Let me begin with the target, a nucleotidyltransferase domain-containing protein from Bacteria, and with the nanobody we started from. Enzymes of this broad family transfer nucleotide groups onto other molecules. Residues in both chains were numbered sequentially along the sequences as shown.

The target: MESENKNLLKLKELVTGFLKDEKVTILVFGSRARKENLPFSDVDIGIMPHNGFSDIKLALLREKIEDSSIPYKVDIVNLAEVSQGFRKEVLKDAVIWKD

The starting binder: QVQLQESGGGSVQAGGSLRLSCVASGSILSLKLVDWYRQAPGKQRELVAGILITGTTYYGDFVKGRFTISRDNAKNTVYLQMDSLKPEDTAVYYCAAASEDSGDGDADYWGHGTQVTVSS

The predicted pose of the binder on its target:
Amino acid sequence: MESENKNLLKLKELVTGFLKDEKVTILVFGSRARKENLPFSDVDIGIMPHNGFSDIKLALLREKIEDSSIPYKVDIVNLAEVSQGFRKEVLKDAVIWKD
Amino acid sequence: QVQLQESGGGSVQAGGSLRLSCVASGSILSLKLVDWYRQAPGKQRELVAGILITGTTYYGDFVKGRFTISRDNAKNTVYLQMDSLKPEDTAVYYCAAASEDSGDGDADYWGHGTQVTVSS
Repeated sequence: MESENKNLLKLKELVTGFLKDEKVTILVFGSRARKENLPFSDVDIGIMPHNGFSDIKLALLREKIEDSSIPYKVDIVNLAEVSQGFRKEVLKDAVIWKD
Repeated sequence: QVQLQESGGGSVQAGGSLRLSCVASGSILSLKLVDWYRQAPGKQRELVAGILITGTTYYGDFVKGRFTISRDNAKNTVYLQMDSLKPEDTAVYYCAAASEDSGDGDADYWGHGTQVTVSS
């Protein structure tokens, strides 16, 4: 429990730090946002871009996470590029990491 | 039941501006988010911009600060201000809305589209 909390905080700091100069909202959604997750469940992260967000920057963020010691599979999506229905569903339960 | 109608399309020279409007009818309190999409011939439909009922906005990467989405809740109207237009912006522009109706997850409303043509 404590090590999982430290790992999730480490992920949060990595993602928010990497994106600190981007005009984005960073969200967690899915089972972790609903507190229905199992230990080591995937972490679903959504990026809501207020001034666009490049695919290159997203790929670099994914690489940085993969090169880290974080033990989760992390799924990151650009919420401007998903379907309207998916975006609506994400926003019902999302937890904000950065605004 | 909501009906959406776009207006403001037309022809413009590169570097010009257009303002699109999306007027919703029906239940104005049911719209949780409104998006603008565009589709050029032979291409997939892509998000241009969106706005939540809370006022939060988001944009496709190709916009690069050139477009601004806004809303007037009293008129149930969403605007897309398009500046610095390029020939690549030529497309049919559609507004689409999702209601707060929690049971469906699928209730998208679409307008008929308005043509934007940008000539060099």

Every structure and every outcome I describe was computed from modelled interfaces; nothing was measured at the bench.

In the starting model, the nanobody sat against a helical stretch of the target carrying A80, Q84, G85, R87, K88 and L91, and reached across to a strand and loop running from M48 to S54. From CDR1, the binder's L33 lay against the target's Q84 and K88, while D35 hydrogen-bonded to Q84 and formed a salt bridge with R87. From CDR2, Y58 covered the target's M48, P49 and R87, L52 met L91, and the backbones of T57 and Y59 bonded to H50 and P49. Just beyond, the side chain of D61 held the backbone of the target's F53. In CDR3, A98 touched Q84, and the backbones of A96 and S99 bonded to Q84 and K88. The framework residue L47 rested on A80.

Each trial altered the best design so far, which I'll call the parent. A new design took over that role only if it was predicted to do better.

The first trial was A98I, in CDR3. It seems that this replacement, when placed in the parent, was strongly unfavorable to predicted binding, so the parent stayed. The binder's alanine had made a small contact with the target's Q84. With isoleucine there, the model no longer settled on a dependable placement of the binder. Isoleucine is much bulkier, and perhaps this parent had no room for it.

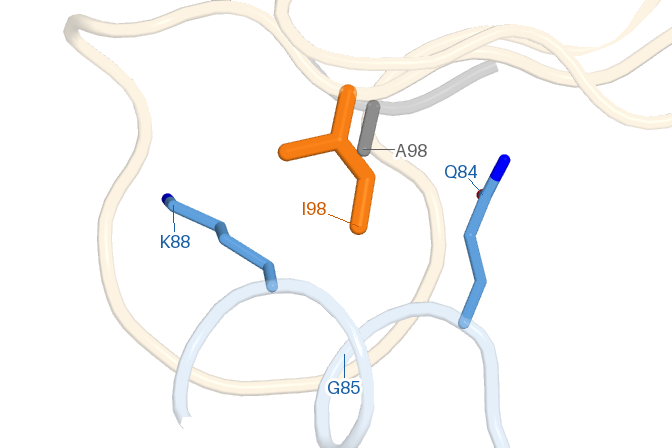
A98I in close-up, with the old side chain in gray, the new one in orange and the target's Q84, G85 and K88 in blue. Dashes in these pictures mark polar contacts in a single prediction; only those that persist from model to model count as bonds in the text.

The second trial took the same position to an acid, A98D. For the binder carrying it, association with the target was predicted to be clearly disfavored relative to the parent, which was kept. Again the alanine's contact with the target's Q84 gave way to an uncertain placement. Aspartate brought a charge to a spot where a small nonpolar side chain had been sitting, and that may have been costly, even with the target's basic K88 in the neighborhood.

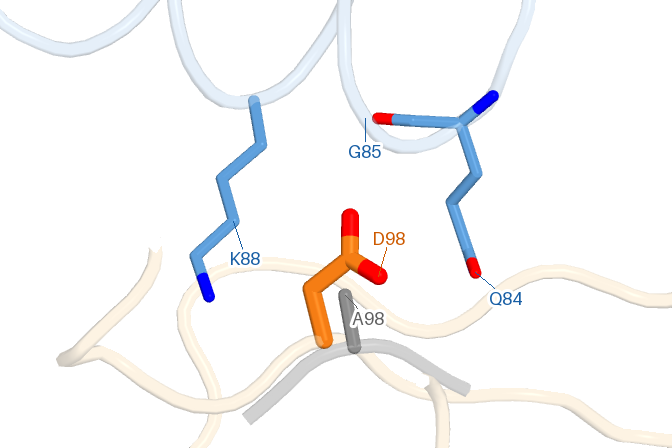
A98D in close-up, with the target's Q84, G85 and K88.

Trial three moved to CDR1, with D35N. Note re D35N: it was predicted to weaken affinity for the target by a wide margin, and the parent stood. The binder's D35 had both hydrogen-bonded to the target's Q84 and paired its negative charge with R87. Asparagine is nearly the same size but has no charge, so losing the salt bridge is the likeliest reason the modelled interface became unreliable.

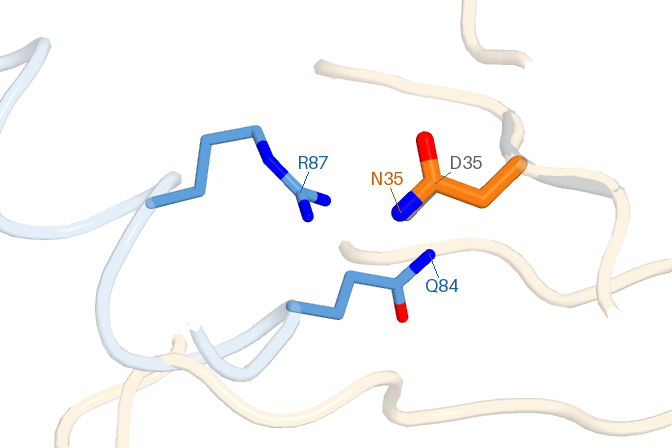
D35N laid onto the earlier design's pose, with the target's Q84 and R87.

Trial four made four replacements at once: L33A in CDR1, and A98E, S99G and D108Q in CDR3. In terms of binding the target, the set presumably made the binder far inferior to the parent, which was retained. Before the change, the binder's L33 covered the target's Q84 and K88, A98 touched Q84, the backbone of S99 bonded to K88, and D108 made only slight contact with Q84. None of these could be placed with confidence afterwards. Alanine at 33 gave up a good deal of nonpolar surface, which may have contributed, but nothing here separates the four.

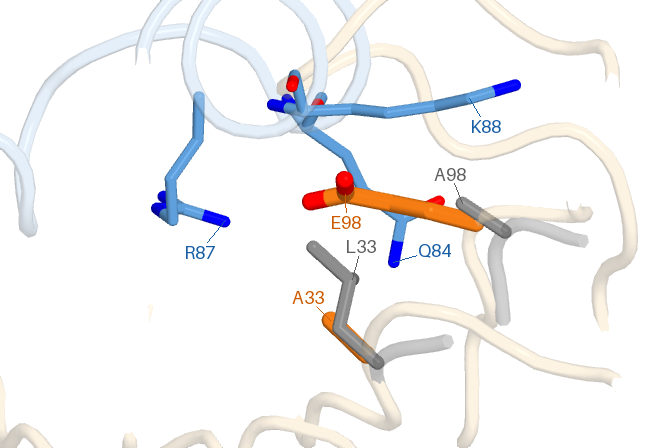
A98E and L33A laid onto the earlier design's pose, with the target's Q84, R87 and K88.

Trial five was Y58D, in CDR2. This replacement, when placed in the parent, was predicted to shift binding to the target very unfavorably, and the parent remained. The binder's tyrosine had spread over the target's M48, P49 and R87, linking the strand to the helix. Aspartate could in principle have met the positive charge of R87, yet no trustworthy arrangement emerged. The loss of a broad aromatic surface probably mattered more.

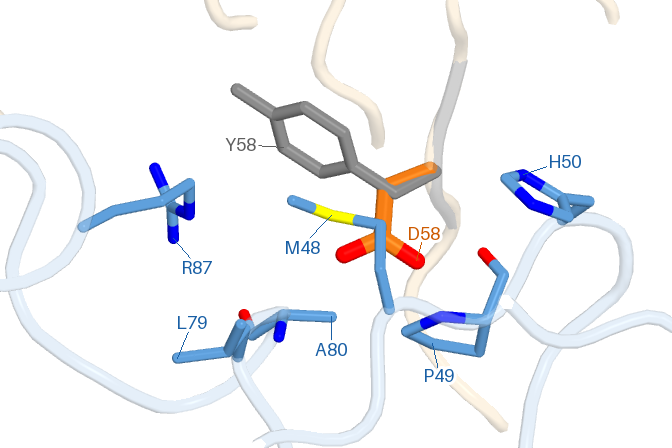
Y58D laid onto the earlier design's pose, with the target's M48, P49, H50, L79, A80 and R87.

Trial six was S102P, farther along CDR3. It seems that S102P, when placed in the parent, was unfavorable to predicted binding, to a clear degree, so it was not carried forward. The binder's serine had no steady partner on the target, and the proline came only marginally close to K92. Elsewhere the model even showed gains: the binder's K32 now lay against the target's L91, and both Y37 and Y58 hydrogen-bonded to R87. The contacts, then, do not explain the poorer result.

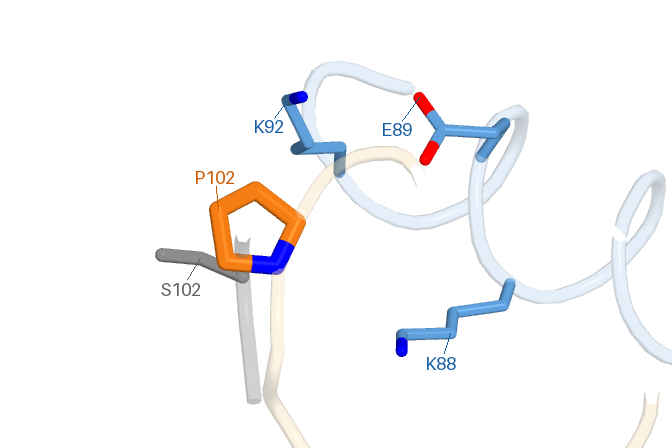
S102P in close-up, with the target's K88, E89 and K92.

Trial seven was D108Y, near the end of CDR3. For the binder carrying D108Y, association with the target was predicted to be heavily disfavored relative to the parent, which stayed in place. The binder's D108 had only skimmed the target's Q84. Tyrosine is far larger, and the model lost its grip on where the binder should sit. Crowding at this edge of the interface is a reasonable guess.

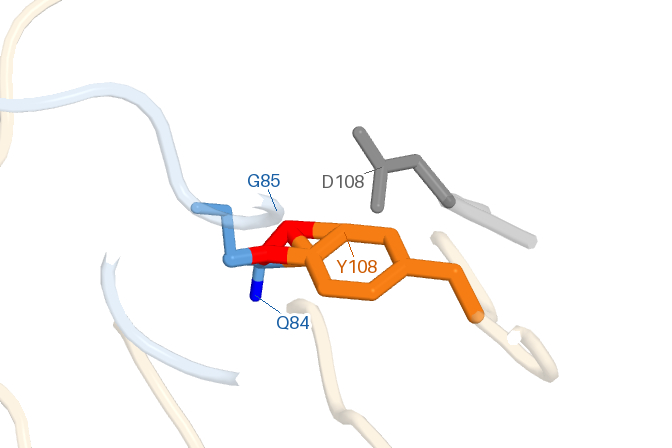
D108Y in close-up, with the target's Q84 and G85.

Trial eight returned to CDR1 with L33M. Note re L33M: it was predicted to improve affinity for the target by a large margin, and this design became the new parent. The binder's leucine had covered the target's Q84 and K88; methionine kept both and added R87. The binder's Y58 also gained a hydrogen bond to R87. Methionine's longer, flexible, nonpolar side chain probably let it cover more of the helix.

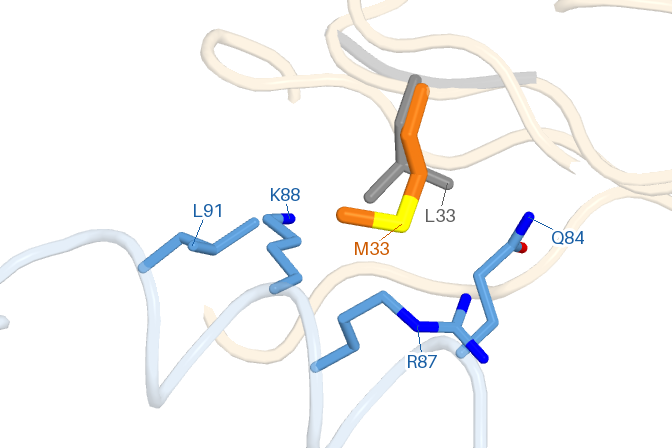
L33M in close-up, with the target's Q84, R87, K88 and L91.

With M33 in place, trial nine tested D108R. In terms of binding the target, D108R presumably made the binder far inferior to the parent, so the M33 design was kept. The binder's aspartate had lightly brushed the target's Q84 and G85. With arginine, the placement became unreliable. Like the tyrosine tried here earlier, arginine is much larger than aspartate, and its size may have been the trouble.

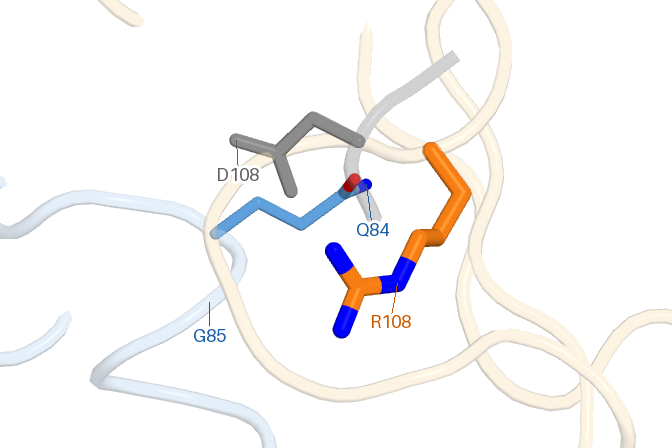
D108R in close-up, with the target's Q84 and G85.

Trial ten went back to position 35, this time with D35T. When placed in the parent, D35T was predicted to shift binding to the target very unfavorably, and the parent was unchanged. The binder's D35 was still hydrogen-bonding to the target's Q84 and pairing with R87. Threonine is polar but uncharged, so it could not replace that salt bridge. The same inference fits the asparagine result.

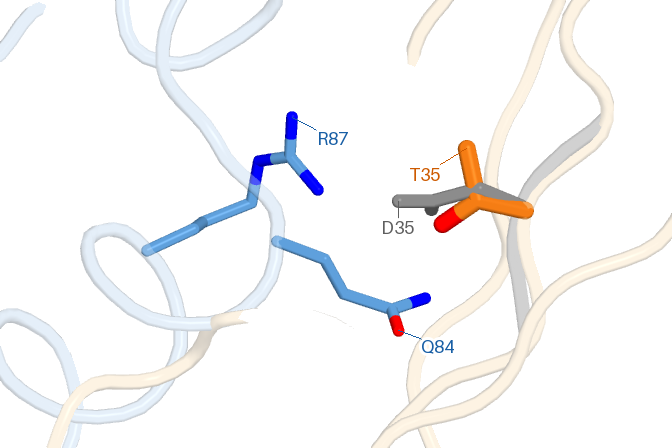
D35T laid onto the earlier design's pose, with the target's Q84 and R87.

Trial eleven was D106E, in CDR3. It seems that D106E, when placed in the parent, was predicted to be inconsequential for binding, and the parent was retained. The binder's D106 had no steady partner on the target; glutamate made a faint contact with G85, and the neighboring A107 came to rest on Q84. The replacement kept the negative charge and merely lengthened the side chain, which fits so small an effect.

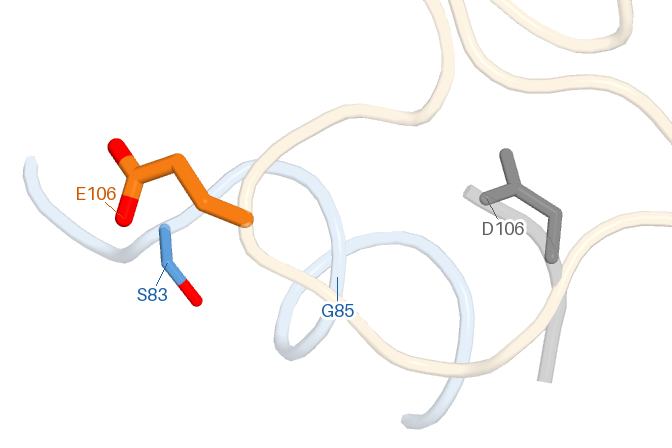
D106E, with the old binder laid onto the new pose and the target's S83 and G85 shown.

Trial twelve combined K32L in CDR1, T56I in CDR2, and A98Y and E100S in CDR3. For the binder carrying all four, association with the target was predicted to be heavily disfavored relative to the parent, which held its place. Beforehand, the binder's A98 touched the target's Q84, T56 came lightly near H50, E100 did the same with K88, and K32 had no steady contact. Afterwards none could be placed reliably. The large tyrosine at 98 may have been hard to fit, but the blame cannot be assigned within the group.

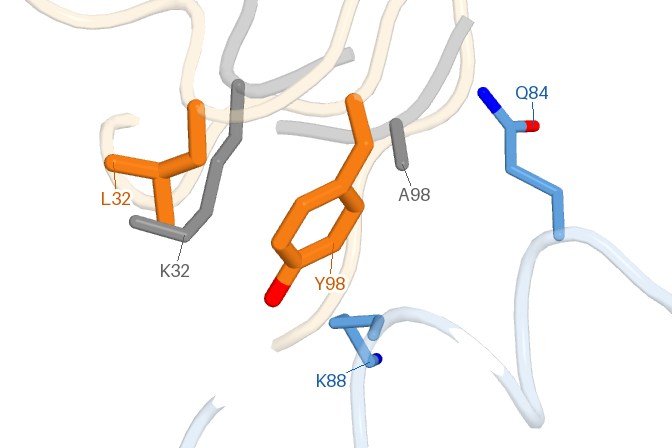
A98Y and K32L in close-up, with the target's Q84 and K88.

Trial thirteen made four CDR3 replacements together: A97G, A98I, S102P and D108H. Note re this set: it was predicted to improve affinity for the target clearly, and it became the new parent. The binder's I98 now reached the target's K88 as well as Q84, while positions 97, 102 and 108 kept their slight contacts. Greater nonpolar coverage by isoleucine may have helped. Yet A98I and S102P had each done worse alone in the starting design, so the surroundings seem to matter, and no single member can claim the gain.

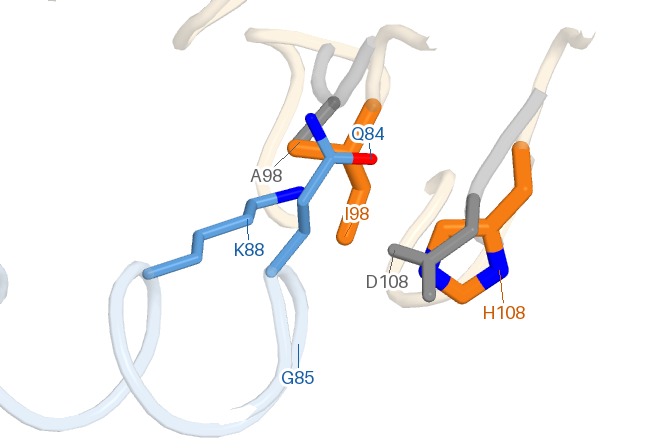
A98I and D108H in close-up, with the target's Q84, G85 and K88.

Trial fourteen was G97H, on that new parent. In terms of binding the target, G97H presumably made the binder far inferior to the parent, which was kept. Both the binder's glycine and its replacement only grazed the target's Q84, but there were changes elsewhere. Y58 lost its contact with the target's A80, D61 no longer lay against F53 and S54, and the binder's D106 came close to E89, another negative charge. The bulk of histidine may have disturbed the fit beyond its own position.

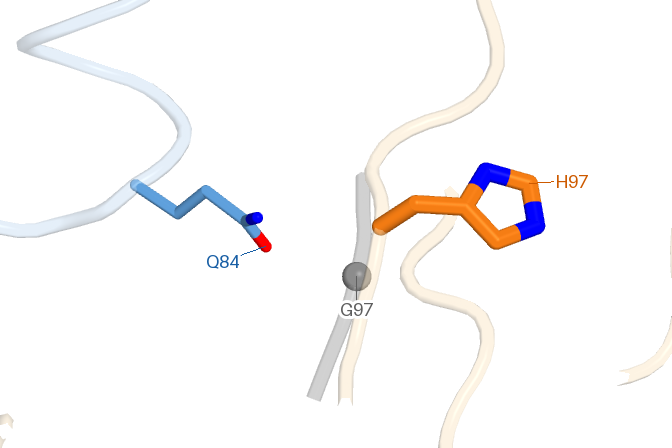
G97H in close-up, with the target's Q84.

Trial fifteen was K32Y, in CDR1. When placed in the parent, K32Y was predicted to shift binding to the target favorably, by a clear margin, and this design became the parent. The binder's lysine had rested on the target's L91. Tyrosine kept that contact and added K88. Removing a positive charge from beside the target's own lysine is a plausible source of the benefit.

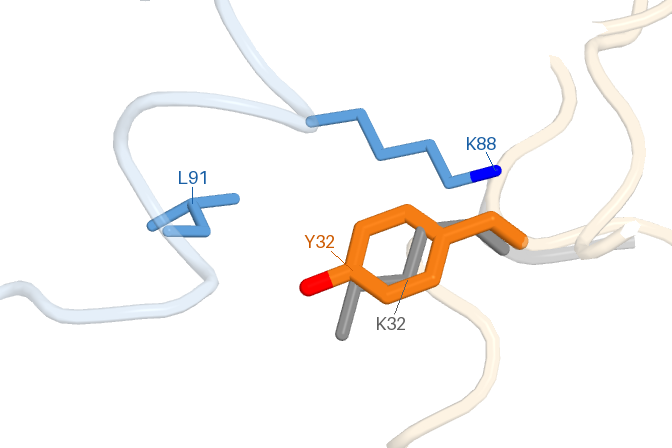
K32Y in close-up, with the target's K88 and L91.

Trial sixteen was I98S. It seems that I98S, when placed in the parent, was strongly unfavorable to predicted binding, so I98 stayed. The binder's isoleucine had been lying against the target's Q84; with serine, the model could not place the interface dependably. Serine is smaller and more polar, and the lost nonpolar surface is the likely cost.

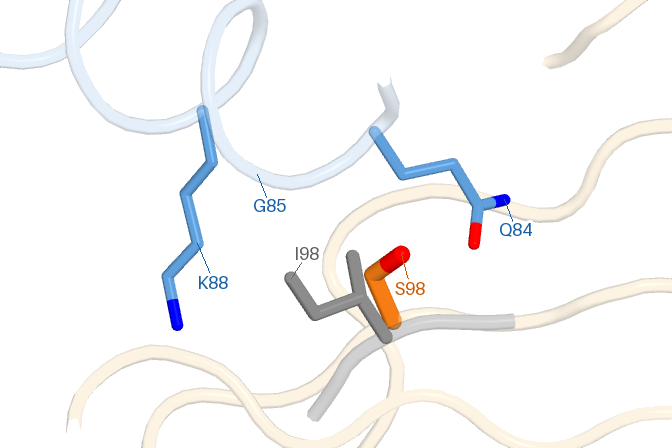
I98S laid onto the earlier design's pose, with the target's Q84, G85 and K88.

Trial seventeen was Y32D. For the binder carrying Y32D, association with the target was predicted to be on par with the parent, and Y32 was kept. Aspartate still met the target's K88 but gave up L91. The binder's E100 gained a salt bridge with K88, while the backbone of S99 lost its hydrogen bond there. Those gains and losses may roughly have offset one another.

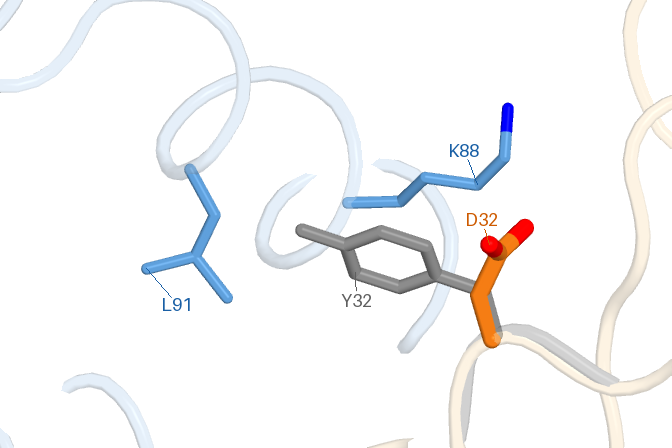
Y32D in close-up, with the target's K88 and L91.

That was the final trial, and the overall best was the design from trial fifteen. It carried K32Y, L33M, A97G, A98I, S102P and D108H, and was predicted to bind far better than the starting nanobody.

The final binder: QVQLQESGGGSVQAGGSLRLSCVASGSILSLYMVDWYRQAPGKQRELVAGILITGTTYYGDFVKGRFTISRDNAKNTVYLQMDSLKPEDTAVYYCAGISEDPGDGDAHYWGHGTQVTVSS

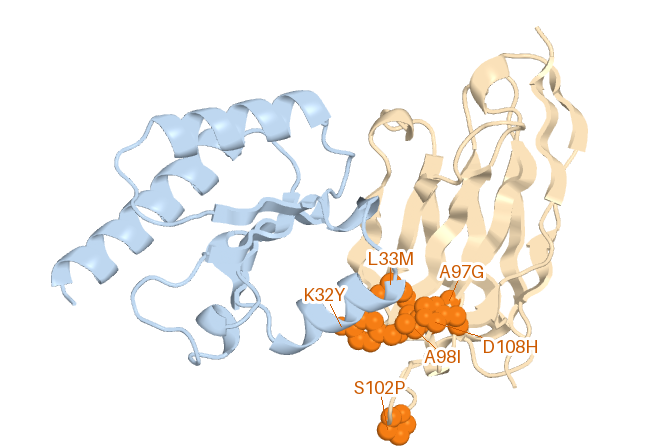
The whole final complex, with the target in pale blue, the binder in pale orange and the side chains that differ from the start as orange spheres.

So what did this target want from a binder? The predictions favored an acid at binder position 35, facing the target's Q84 and R87; both uncharged substitutes did badly. They favored a long, nonpolar side chain at 33, where methionine covered Q84, R87 and K88. At 58 they favored tyrosine, bridging the target's strand and helix, over aspartate. At 32, tyrosine was preferred to lysine beside K88 and L91, with aspartate an equal alternative.

Position 98 called for more care. Isoleucine looked good only alongside G97, P102 and H108, in a binder that already had M33; once there, it was much preferred to serine. Aspartate did poorly in the starting design, and glutamate and tyrosine appeared only in groups that failed.

As for what to avoid, the predictions counseled against histidine at 97 once glycine was there, and against tyrosine or arginine at 108. Histidine at 108 was accepted only as part of a group. The contacts from T57, Y59 and D61 to the target's strand and loop were never tested by replacement, so keeping them is the cautious choice, not a demonstrated need.